The target is a zinc finger protein from Streptomyces: MTEIVVYELDRPAAAPGGTQRRVRRVHVAPAAPGSHTVAGPRTLCGKDTFAMETTGLRPSEHPGEPWYPTEHASVACPDCDAVMEV

The starting binder is an antibody Fv with a heavy chain (HC) and a light chain (LC): VH: EVKLVESGGGLVKLGGSLKLSCAASGFTFSSYAMSWVRQTPEKRLELVAAITDDGAKTYYPDTVKGLFTISRDNAKNTLYLQMSRLKSEDTALYYCTRNLYENVANDGLAYWGQGTSVTVSS VL: DIVLTQSTSSLSASLGDRVTITCRASQDIDEDLSWYQQRPDGTVKLLIYYADELYSGVPSRFSGSGSGTDYSLTITNLEQEDIATYFCQQYDASSPYTFGGGTKLEIK

Modelled complex:
Amino acid sequence: MTEIVVYELDRPAAAPGGTQRRVRRVHVAPAAPGSHTVAGPRTLCGKDTFAMETTGLRPSEHPGEPWYPTEHASVACPDCDAVMEV
Amino acid sequence: EVKLVESGGGLVKLGGSLKLSCAASGFTFSSYAMSWVRQTPEKRLELVAAITDDGAKTYYPDTVKGLFTISRDNAKNTLYLQMSRLKSEDTALYYCTRNLYENVANDGLAYWGQGTSVTVSS
Amino acid sequence: DIVLTQSTSSLSASLGDRVTITCRASQDIDEDLSWYQQRPDGTVKLLIYYADELYSGVPSRFSGSGSGTDYSLTITNLEQEDIATYFCQQYDASSPYTFGGGTKLEIK
């Protein structure tokens, strides 16, 4: 029952020396079977994780806090948030 | 010059197997996500598989999941599609495609090969 | 999956005309949409990416627009070489690529 926070990223932006991508939406996915670091194929809201960035954040490791990082609260997926409430 | 050359298509019987290859040149292959897109006889375009630049993640639509396998050999600059238990609806022209930006898994398809034809017959 | 609908499957126009091809998505795709030209010989080229960005080497008579669920490709001053089928494609992170059904452009 391990969940992993994943990021839906915006299109690449021009930046000196690299490609930085803004976080467009924060989702959460069950971990892949047999892993605590690899996101499963779908978020709790049912979206495919193929193009999402897997984070090192596992909500179960921070009880009593929101499942999403506070710096991204404005883009937290409301459907994932509803499922996490259950 | 970016170049994608598909091969391995042909006539195959129902239930058969076929492995497609895409030889890539003119760019840093290991930096780009790649996909196989097919065009049916009705001219519809369908994604059949996608793979990230490092090969760590793959995607398949439900219609081919468990039947097709996408893979890449970054040392040989080659993309593959293994197809198994082929059905008549798998008859199509199969295109190798490259994403627009480096290290972007979902992207516009900047380059397309000429395609390799697969015909599944009884 | 996100369904893309190109409501016009075939379009006939004259040289020099302006035409607009539409693509409607079943949900908001955040401008993650490209337009492709497929010539009769099967050659496919990217025209427009991220809804309105013109790909390098594409003539400026091609342009894209739209947001949310409604997108369009506009071709001005039609030339003979524009005989092709035009496809939209979305790549929003909520599902892998899907394509519109195509719009075949003929010059009369």
């Amino acid at each position: 029952m391990t969940e992993i926070v994943v990021y839906e990223l915006d299109r690449p932006a021009a930046a000196p020396g690299g490609t930085q991508r803004r976080v467009r939406r924060v989702h959460v996915a069950p971990a892949a079977p047999g892993s605590h670091t690899v996101a499963g194929p779908r978020t709790l809201c049912g979206k495919d994780t193929f193009a999402m960035e897997t984070t090192g954040l596992r909500p179960s490791e921070h009880p009593g806090e929101p499942w999403y990082p506070t710096e991204h609260a404005s883009v937290a997926c409301p459907d994932c948030d509803a499922v996490m409430e259950v | 010059e970016v170049k994608l050359v598909e091969s391995g298509g042909g006539l195959v019987k129902l239930g058969g197997s076929l492995k497609l290859s895409c030889a890539a040149s003119g760019f840093t292959f290991s930096s780009y996500a790649m996909s196989w897109v097919r065009q049916t006889p009705e001219k519809r375009l369908e994604l059949v598989a996608a793979i990230t630049d490092d090969g760590a993640k793959t995607y398949y639509p439900d219609t081919v999941k468990g039947l097709f396998t996408i893979s890449r050999d970054n040392a040989k600059n080659t993309l593959y599609l293994q197809m198994s238990r082929l059905k008549s609806e798998d008859t199509a022209l199969y295109y190798c495609t490259r994403n627009l930006y480096e290290n972007v898994a979902n992207d516009g398809l900047a380059y397309w090969g000429q395609g390799t034809s697969v015909t599944v017959s009884s | 999956d996100i369904v893309l609908t190109q409501s016009t499957s075939s379009l006939s126009a004259s040289l020099g005309d302006r035409v607009t091809i539409t693509c409607r998505a079943s949900q908001d795709i955040d401008e993650d949409l490209s337009w492709y030209q497929q010539r009769p010989d099967g050659t496919v080229k990217l025209l427009i990416y991220y809804a309105d960005e013109l790909y390098s080497g594409v003539p400026s008579r091609f342009s894209g627009s739209g947001s949310g669920t409604d997108y369009s490709l506009t071709i001005t001053n039609l030339e003979q070489e524009d005989i092709a089928t035009y496809f939209c494609q979305q790549y929003d992170a909520s599902s892998p690529y899907t394509f519109g059904g195509g719009t075949k452009l003929e010059i009369k």

The site comprises target E8 and R24 in strands, and D10, R11, P12, R21, R42 and K47 through M52 in loops. Numbering is sequential along each chain, and residues without HC or LC belong to the target. All structures and binding effects are model predictions, which experiments might contradict.

## HC 57 and 58

What follows from K to Y at position 57 and T to I at 58, in CDR-H2?

The predicted effect is strongly negative, and no reliable complex forms. In the parent, HC K57 hydrogen bonds to the backbone of T49, F50 and M52 and lies against F50, which HC T58 only grazes. Tyrosine probably cannot replace lysine's flexible, charged donor, though isoleucine may contribute.

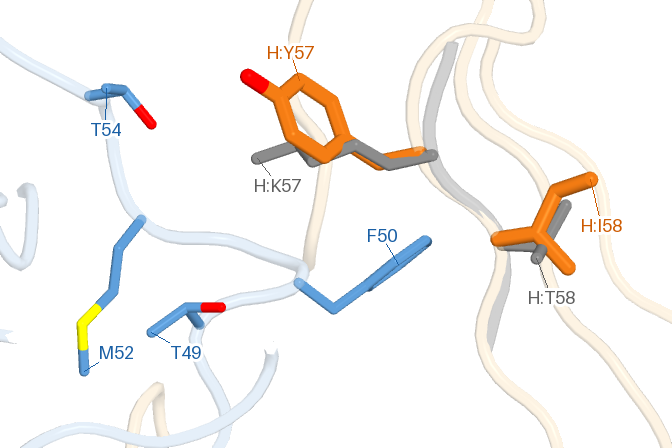
HC K57Y and T58I, overlaid on the parent's pose near T49, F50 and M52, with old side chains gray, new ones orange and target residues blue. Throughout, dashed lines are the polar contacts of just the one model drawn; the discussion ignores those that don't recur across predictions.

## HC 103 and 104

How does CDR-H3 take N to D at position 103 with V to F at 104?

This variant is far less likely to bind, by the model, and its placement is uncertain. The parent's HC N103 has no stable contact, while HC V104 rests against R21. A bulky ring may not fit there.

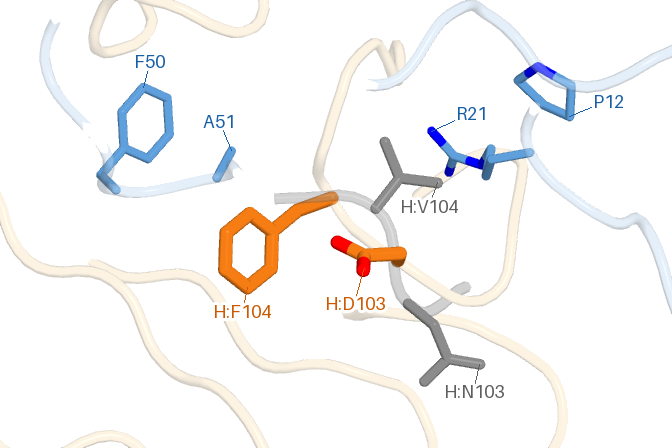
HC N103D and V104F near P12, R21, F50 and A51.

## HC 104 and 105

What about V to D at position 104 and A to T at 105, in the same loop?

The prediction puts it far behind, without a dependable pose. HC V104 had lain against R21, and HC A105 against F50 and A51. Making both polar plausibly spoils nonpolar packing, even with an arginine nearby to attract aspartate.

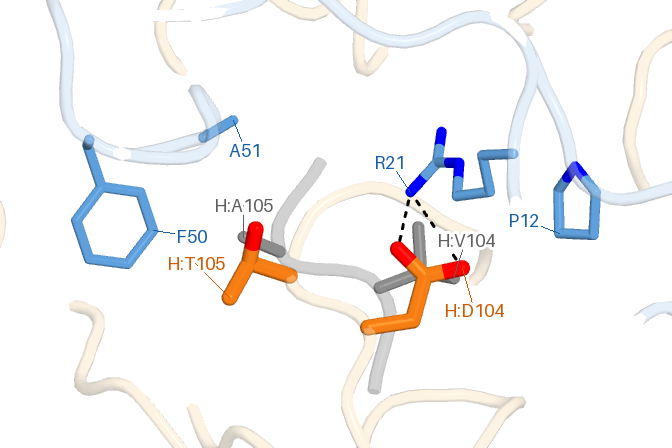
HC V104D and A105T near P12, R21, F50 and A51.

## HC 101 and LC 27

Take Y to L at position 101 in CDR-H3 and Q to D at 27 in CDR-L1. What happens?

The predicted effect is positive, and this becomes the parent. Leucine meets P12 as tyrosine did, so that contact needs no aromatic ring. Neither residue at LC 27 holds the target. The contacts leave the gain unexplained.

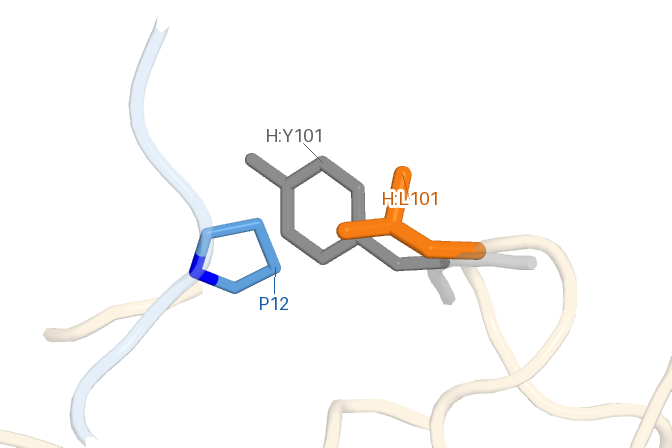
HC Y101L beside P12.

## LC 30 and 50

What comes of D to E at position 30 in CDR-L1 and Y to R at 50 in CDR-L2?

Binding becomes much less likely in the model. LC E30 still touches R24 but loses aspartate's salt bridge to it. LC R50 gives up tyrosine's packing on P12 and places a positive charge against R11. Both changes may cost electrostatic attraction.

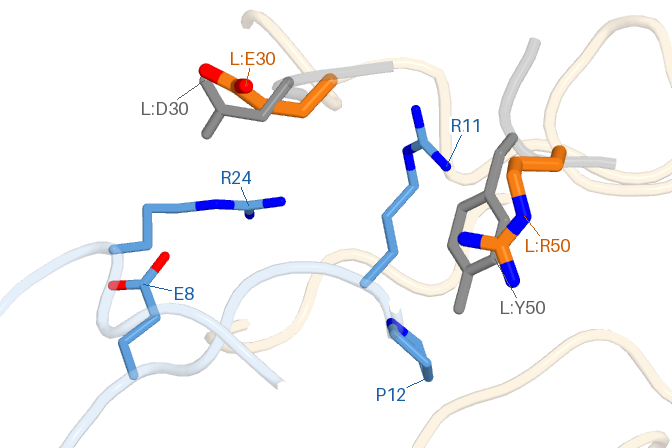
LC D30E and Y50R near E8, R11, P12 and R24.

## LC 30 and 92

How does D to R at position 30 in CDR-L1 fare with D to P at 92 in CDR-L3?

It comes out behind in the prediction. Both aspartates had formed salt bridges with R24. LC P92 makes no lasting contact, and LC R30 pairs with D10 but brings like charge to R24. The new pairing apparently fails to cover the losses.

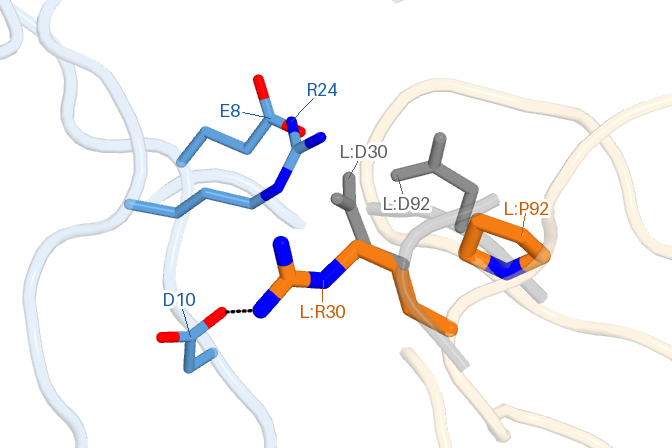
LC D30R and D92P near E8, D10 and R24.

## HC 59, LC 32 and 94

What results from Y to L at position 59 in CDR-H2, D to S at 32 in CDR-L1 and S to G at 94 in CDR-L3?

The prediction is essentially level, and the parent stays. HC L59 preserves packing on D48 and F50. LC G94 trades contact with K47 for a backbone hydrogen bond to D48. LC S32 loses the R24 salt bridge, but LC E31 and LC D52 now pair with R11, perhaps compensating.

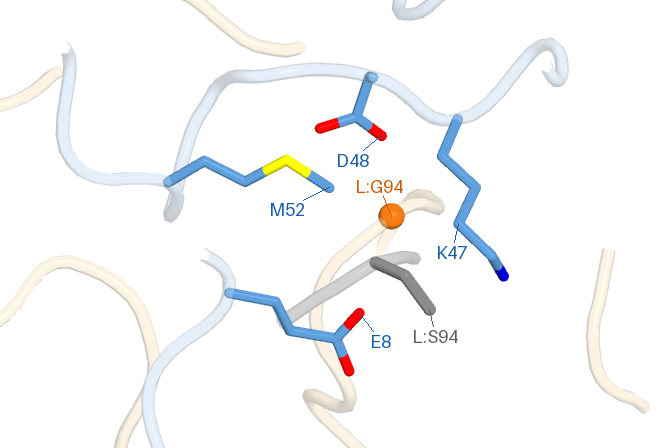
LC S94G near E8, K47, D48 and M52.

## HC 52, LC 32 and 94

Consider T to V at position 52 in CDR-H2, D to R at 32 in CDR-L1 and S to P at 94 in CDR-L3. How do they compare?

The predicted effect is negative. HC V52 and LC P94 retain their predecessors' contacts with F50 and K47, respectively. LC R32 gains a salt bridge to D10 but turns attraction to R24 into repulsion, the likeliest cause.

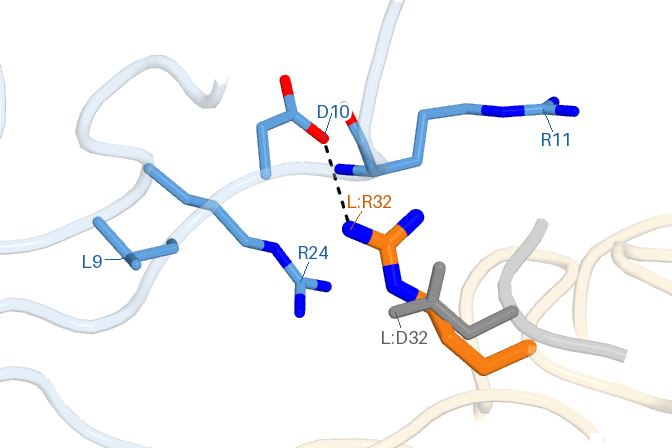
LC D32R near L9, D10, R11 and R24.

## HC 105, LC 50 and 92

What follows A to L at position 105 in CDR-H3, Y to L at 50 in CDR-L2 and D to S at 92 in CDR-L3?

The variant falls far behind in the prediction, with no trustworthy pose. Leucine may crowd F50 and A51, where alanine fitted. The tyrosine against R11 and P12 and an aspartate paired with R24 also disappear, so the cause cannot be isolated.

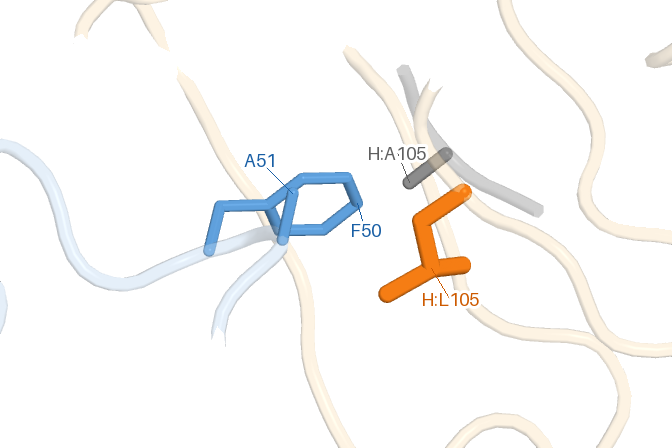
HC A105L beside F50 and A51.

## HC 52, LC 31 and 93

How about T to Q at position 52 in CDR-H2, E to F at 31 in CDR-L1 and A to Y at 93 in CDR-L3?

The model finds binding far less likely and cannot settle on a pose. In the parent, HC T52 lies against F50, LC E31 brushes R11, and LC A93 skims E8, L9, D48, A51 and M52. Light contact need not mean spare room, and these larger residues may clash.

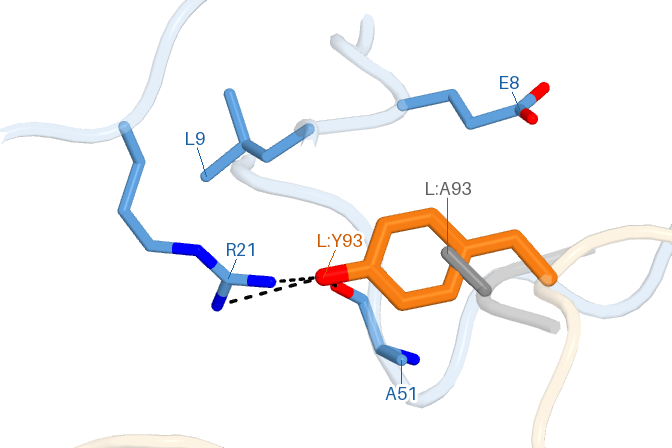
LC A93Y near E8, L9, R21 and A51.

## HC 105 and 106

What does CDR-H3 make of A to V at position 105 and N to H at 106?

This pair trails the parent in the prediction. Valine keeps alanine's contacts with F50 and A51. Histidine still touches A51 but lacks the hydrogen bond that the parent's HC N106 makes to R21. That loss, or the extra bulk, could be responsible.

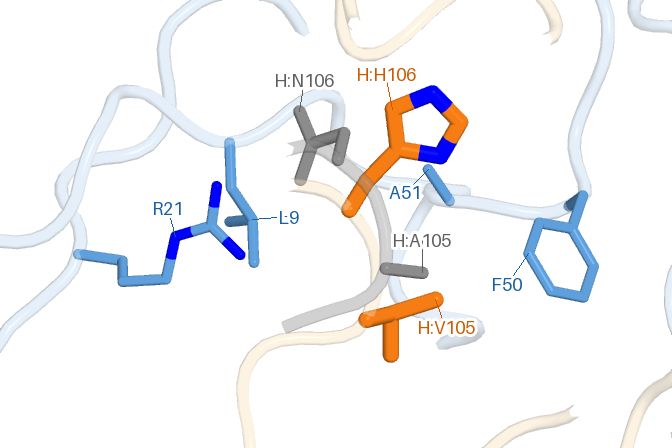
HC A105V and N106H near L9, R21, F50 and A51.

## HC 101, LC 93 and 94

What happens with L to K at position 101 in CDR-H3, plus A to K at 93 and S to E at 94 in CDR-L3?

A large negative effect is predicted. HC K101 still meets P12, but LC E94 only grazes K47, where serine packed. LC K93 presses on E8 and K47 and carries positive charge toward R24, which loses its salt bridge with LC D92. Repulsion may be unsettling this region.

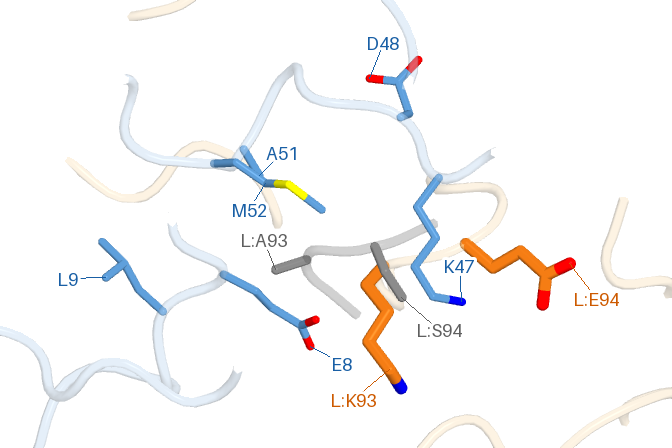
LC A93K and S94E near E8, K47, D48 and A51.

## HC 101, LC 92 and 95

And L to E at position 101 in CDR-H3, with D to H at 92 and S to P at 95 in CDR-L3?

This variant is more likely to bind, by the model, and becomes the parent. HC E101 lets go of P12. LC H92 replaces the R24 salt bridge with a hydrogen bond and packing, removing a negative charge near E8. LC P95 lies against D48 and F50, where serine had no stable contact, and LC Y97 now reaches F50. Fuller enclosure of that ring may help, though no mutation is tested alone.

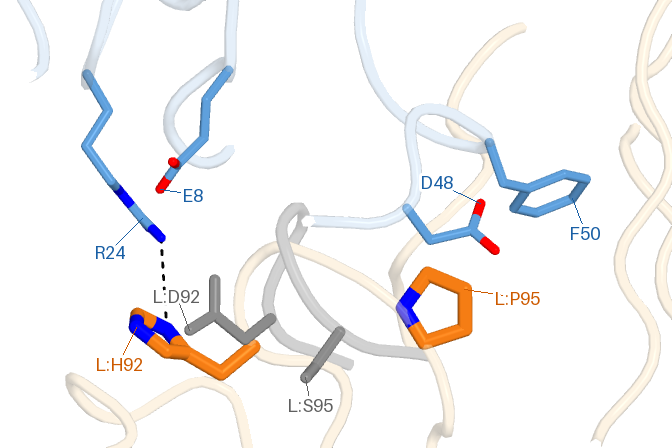
LC D92H and S95P near E8, R24, D48 and F50.

## LC 94 and 97

How do S to D at position 94 and Y to H at 97 affect CDR-L3?

The predicted effect is negative. Serine had rested on D48; aspartate bonds to its backbone and touches K47. Histidine, however, loses tyrosine's contact with F50, which may outweigh those additions.

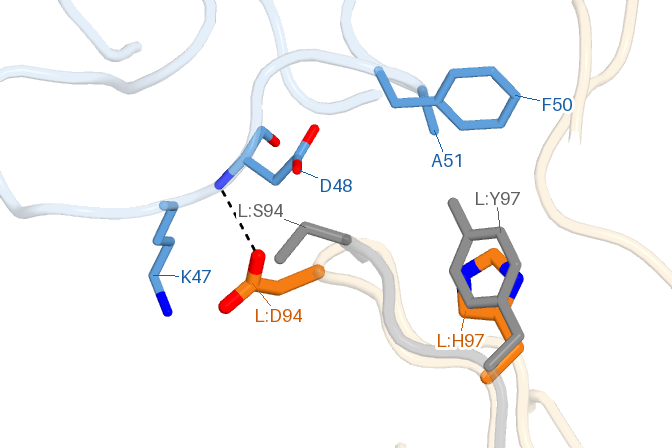
LC S94D and Y97H near K47, D48, F50 and A51.

## HC 53 and 108

What comes of D to E at position 53 in CDR-H2 and G to A at 108 in CDR-H3?

The variant comes out ahead in the prediction and becomes the parent. Neither position holds the target before or after, although LC S94 gains a hydrogen bond to the D48 backbone. Alanine might stiffen its loop, but direct contacts offer no explanation.

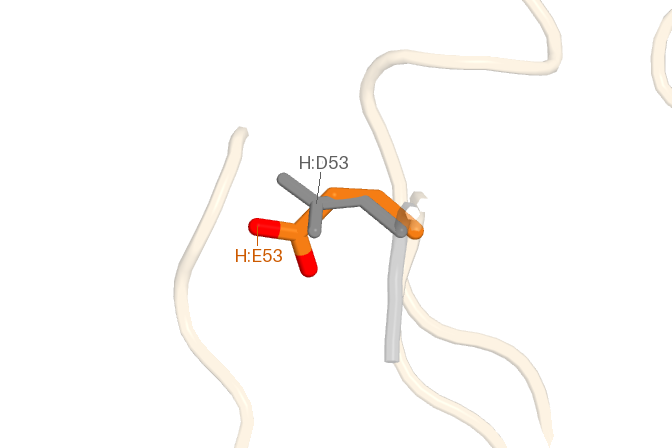
HC D53E, with no target residue close enough to draw.

## LC 94 and 97 again

What about S to G at position 94 and Y to M at 97, in CDR-L3?

Binding is far less likely, by the model. Glycine loses serine's hydrogen bond and packing with D48 and merely brushes A51, while methionine misses F50. Glycine was tolerated in an earlier combination, which casts suspicion on losing tyrosine, though the parent has since changed.

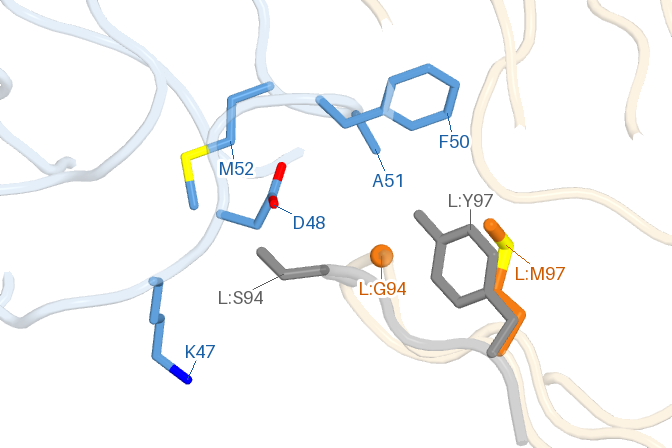
LC S94G and Y97M near K47, D48, F50 and A51.

## What the target wants

The best design overall is the last parent: VH: EVKLVESGGGLVKLGGSLKLSCAASGFTFSSYAMSWVRQTPEKRLELVAAITEDGAKTYYPDTVKGLFTISRDNAKNTLYLQMSRLKSEDTALYYCTRNLEENVANDALAYWGQGTSVTVSS VL: DIVLTQSTSSLSASLGDRVTITCRASDDIDEDLSWYQQRPDGTVKLLIYYADELYSGVPSRFSGSGSGTDYSLTITNLEQEDIATYFCQQYHASPPYTFGGGTKLEIK

It carries HC D53E, Y101E and G108A with LC Q27D, D92H and S95P, and comes out far ahead of the start in the prediction, with a confidently modelled interface.

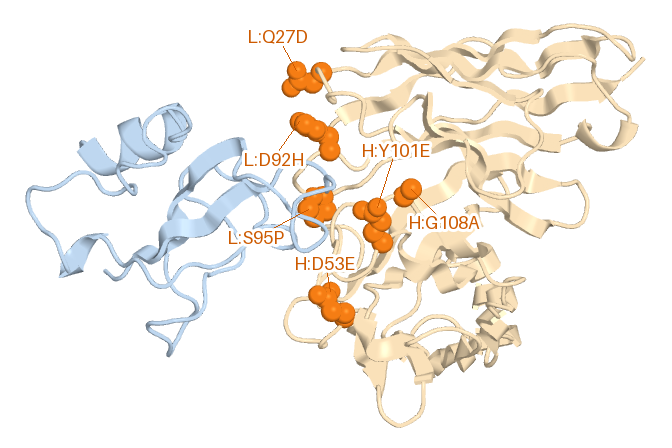
The final complex, with the target pale blue, the binder pale orange and side chains that differ from the start as orange spheres.

The predictions favor enclosing F50 with small residues at HC 50, 52 and 105, tyrosine or leucine at HC 59, proline at LC 95 and tyrosine at LC 97. They also favor hydrogen bonding from HC K57 to the F50 and M52 backbone, HC N106 to R21, and LC S94 to the D48 backbone. LC Y50 covers R11, while HC V104 and HC E101 both meet P12 in the final model.

The starting salt bridges to R24 appear dispensable, since the final model lacks them, but every variant adding positive charge beside R24 or R11 falls behind. The predictions also discourage bulk at HC 104, HC 105 and LC 93, and replacing HC K57, LC Y50 or LC Y97. Because every variant combines mutations, these preferences remain inferences.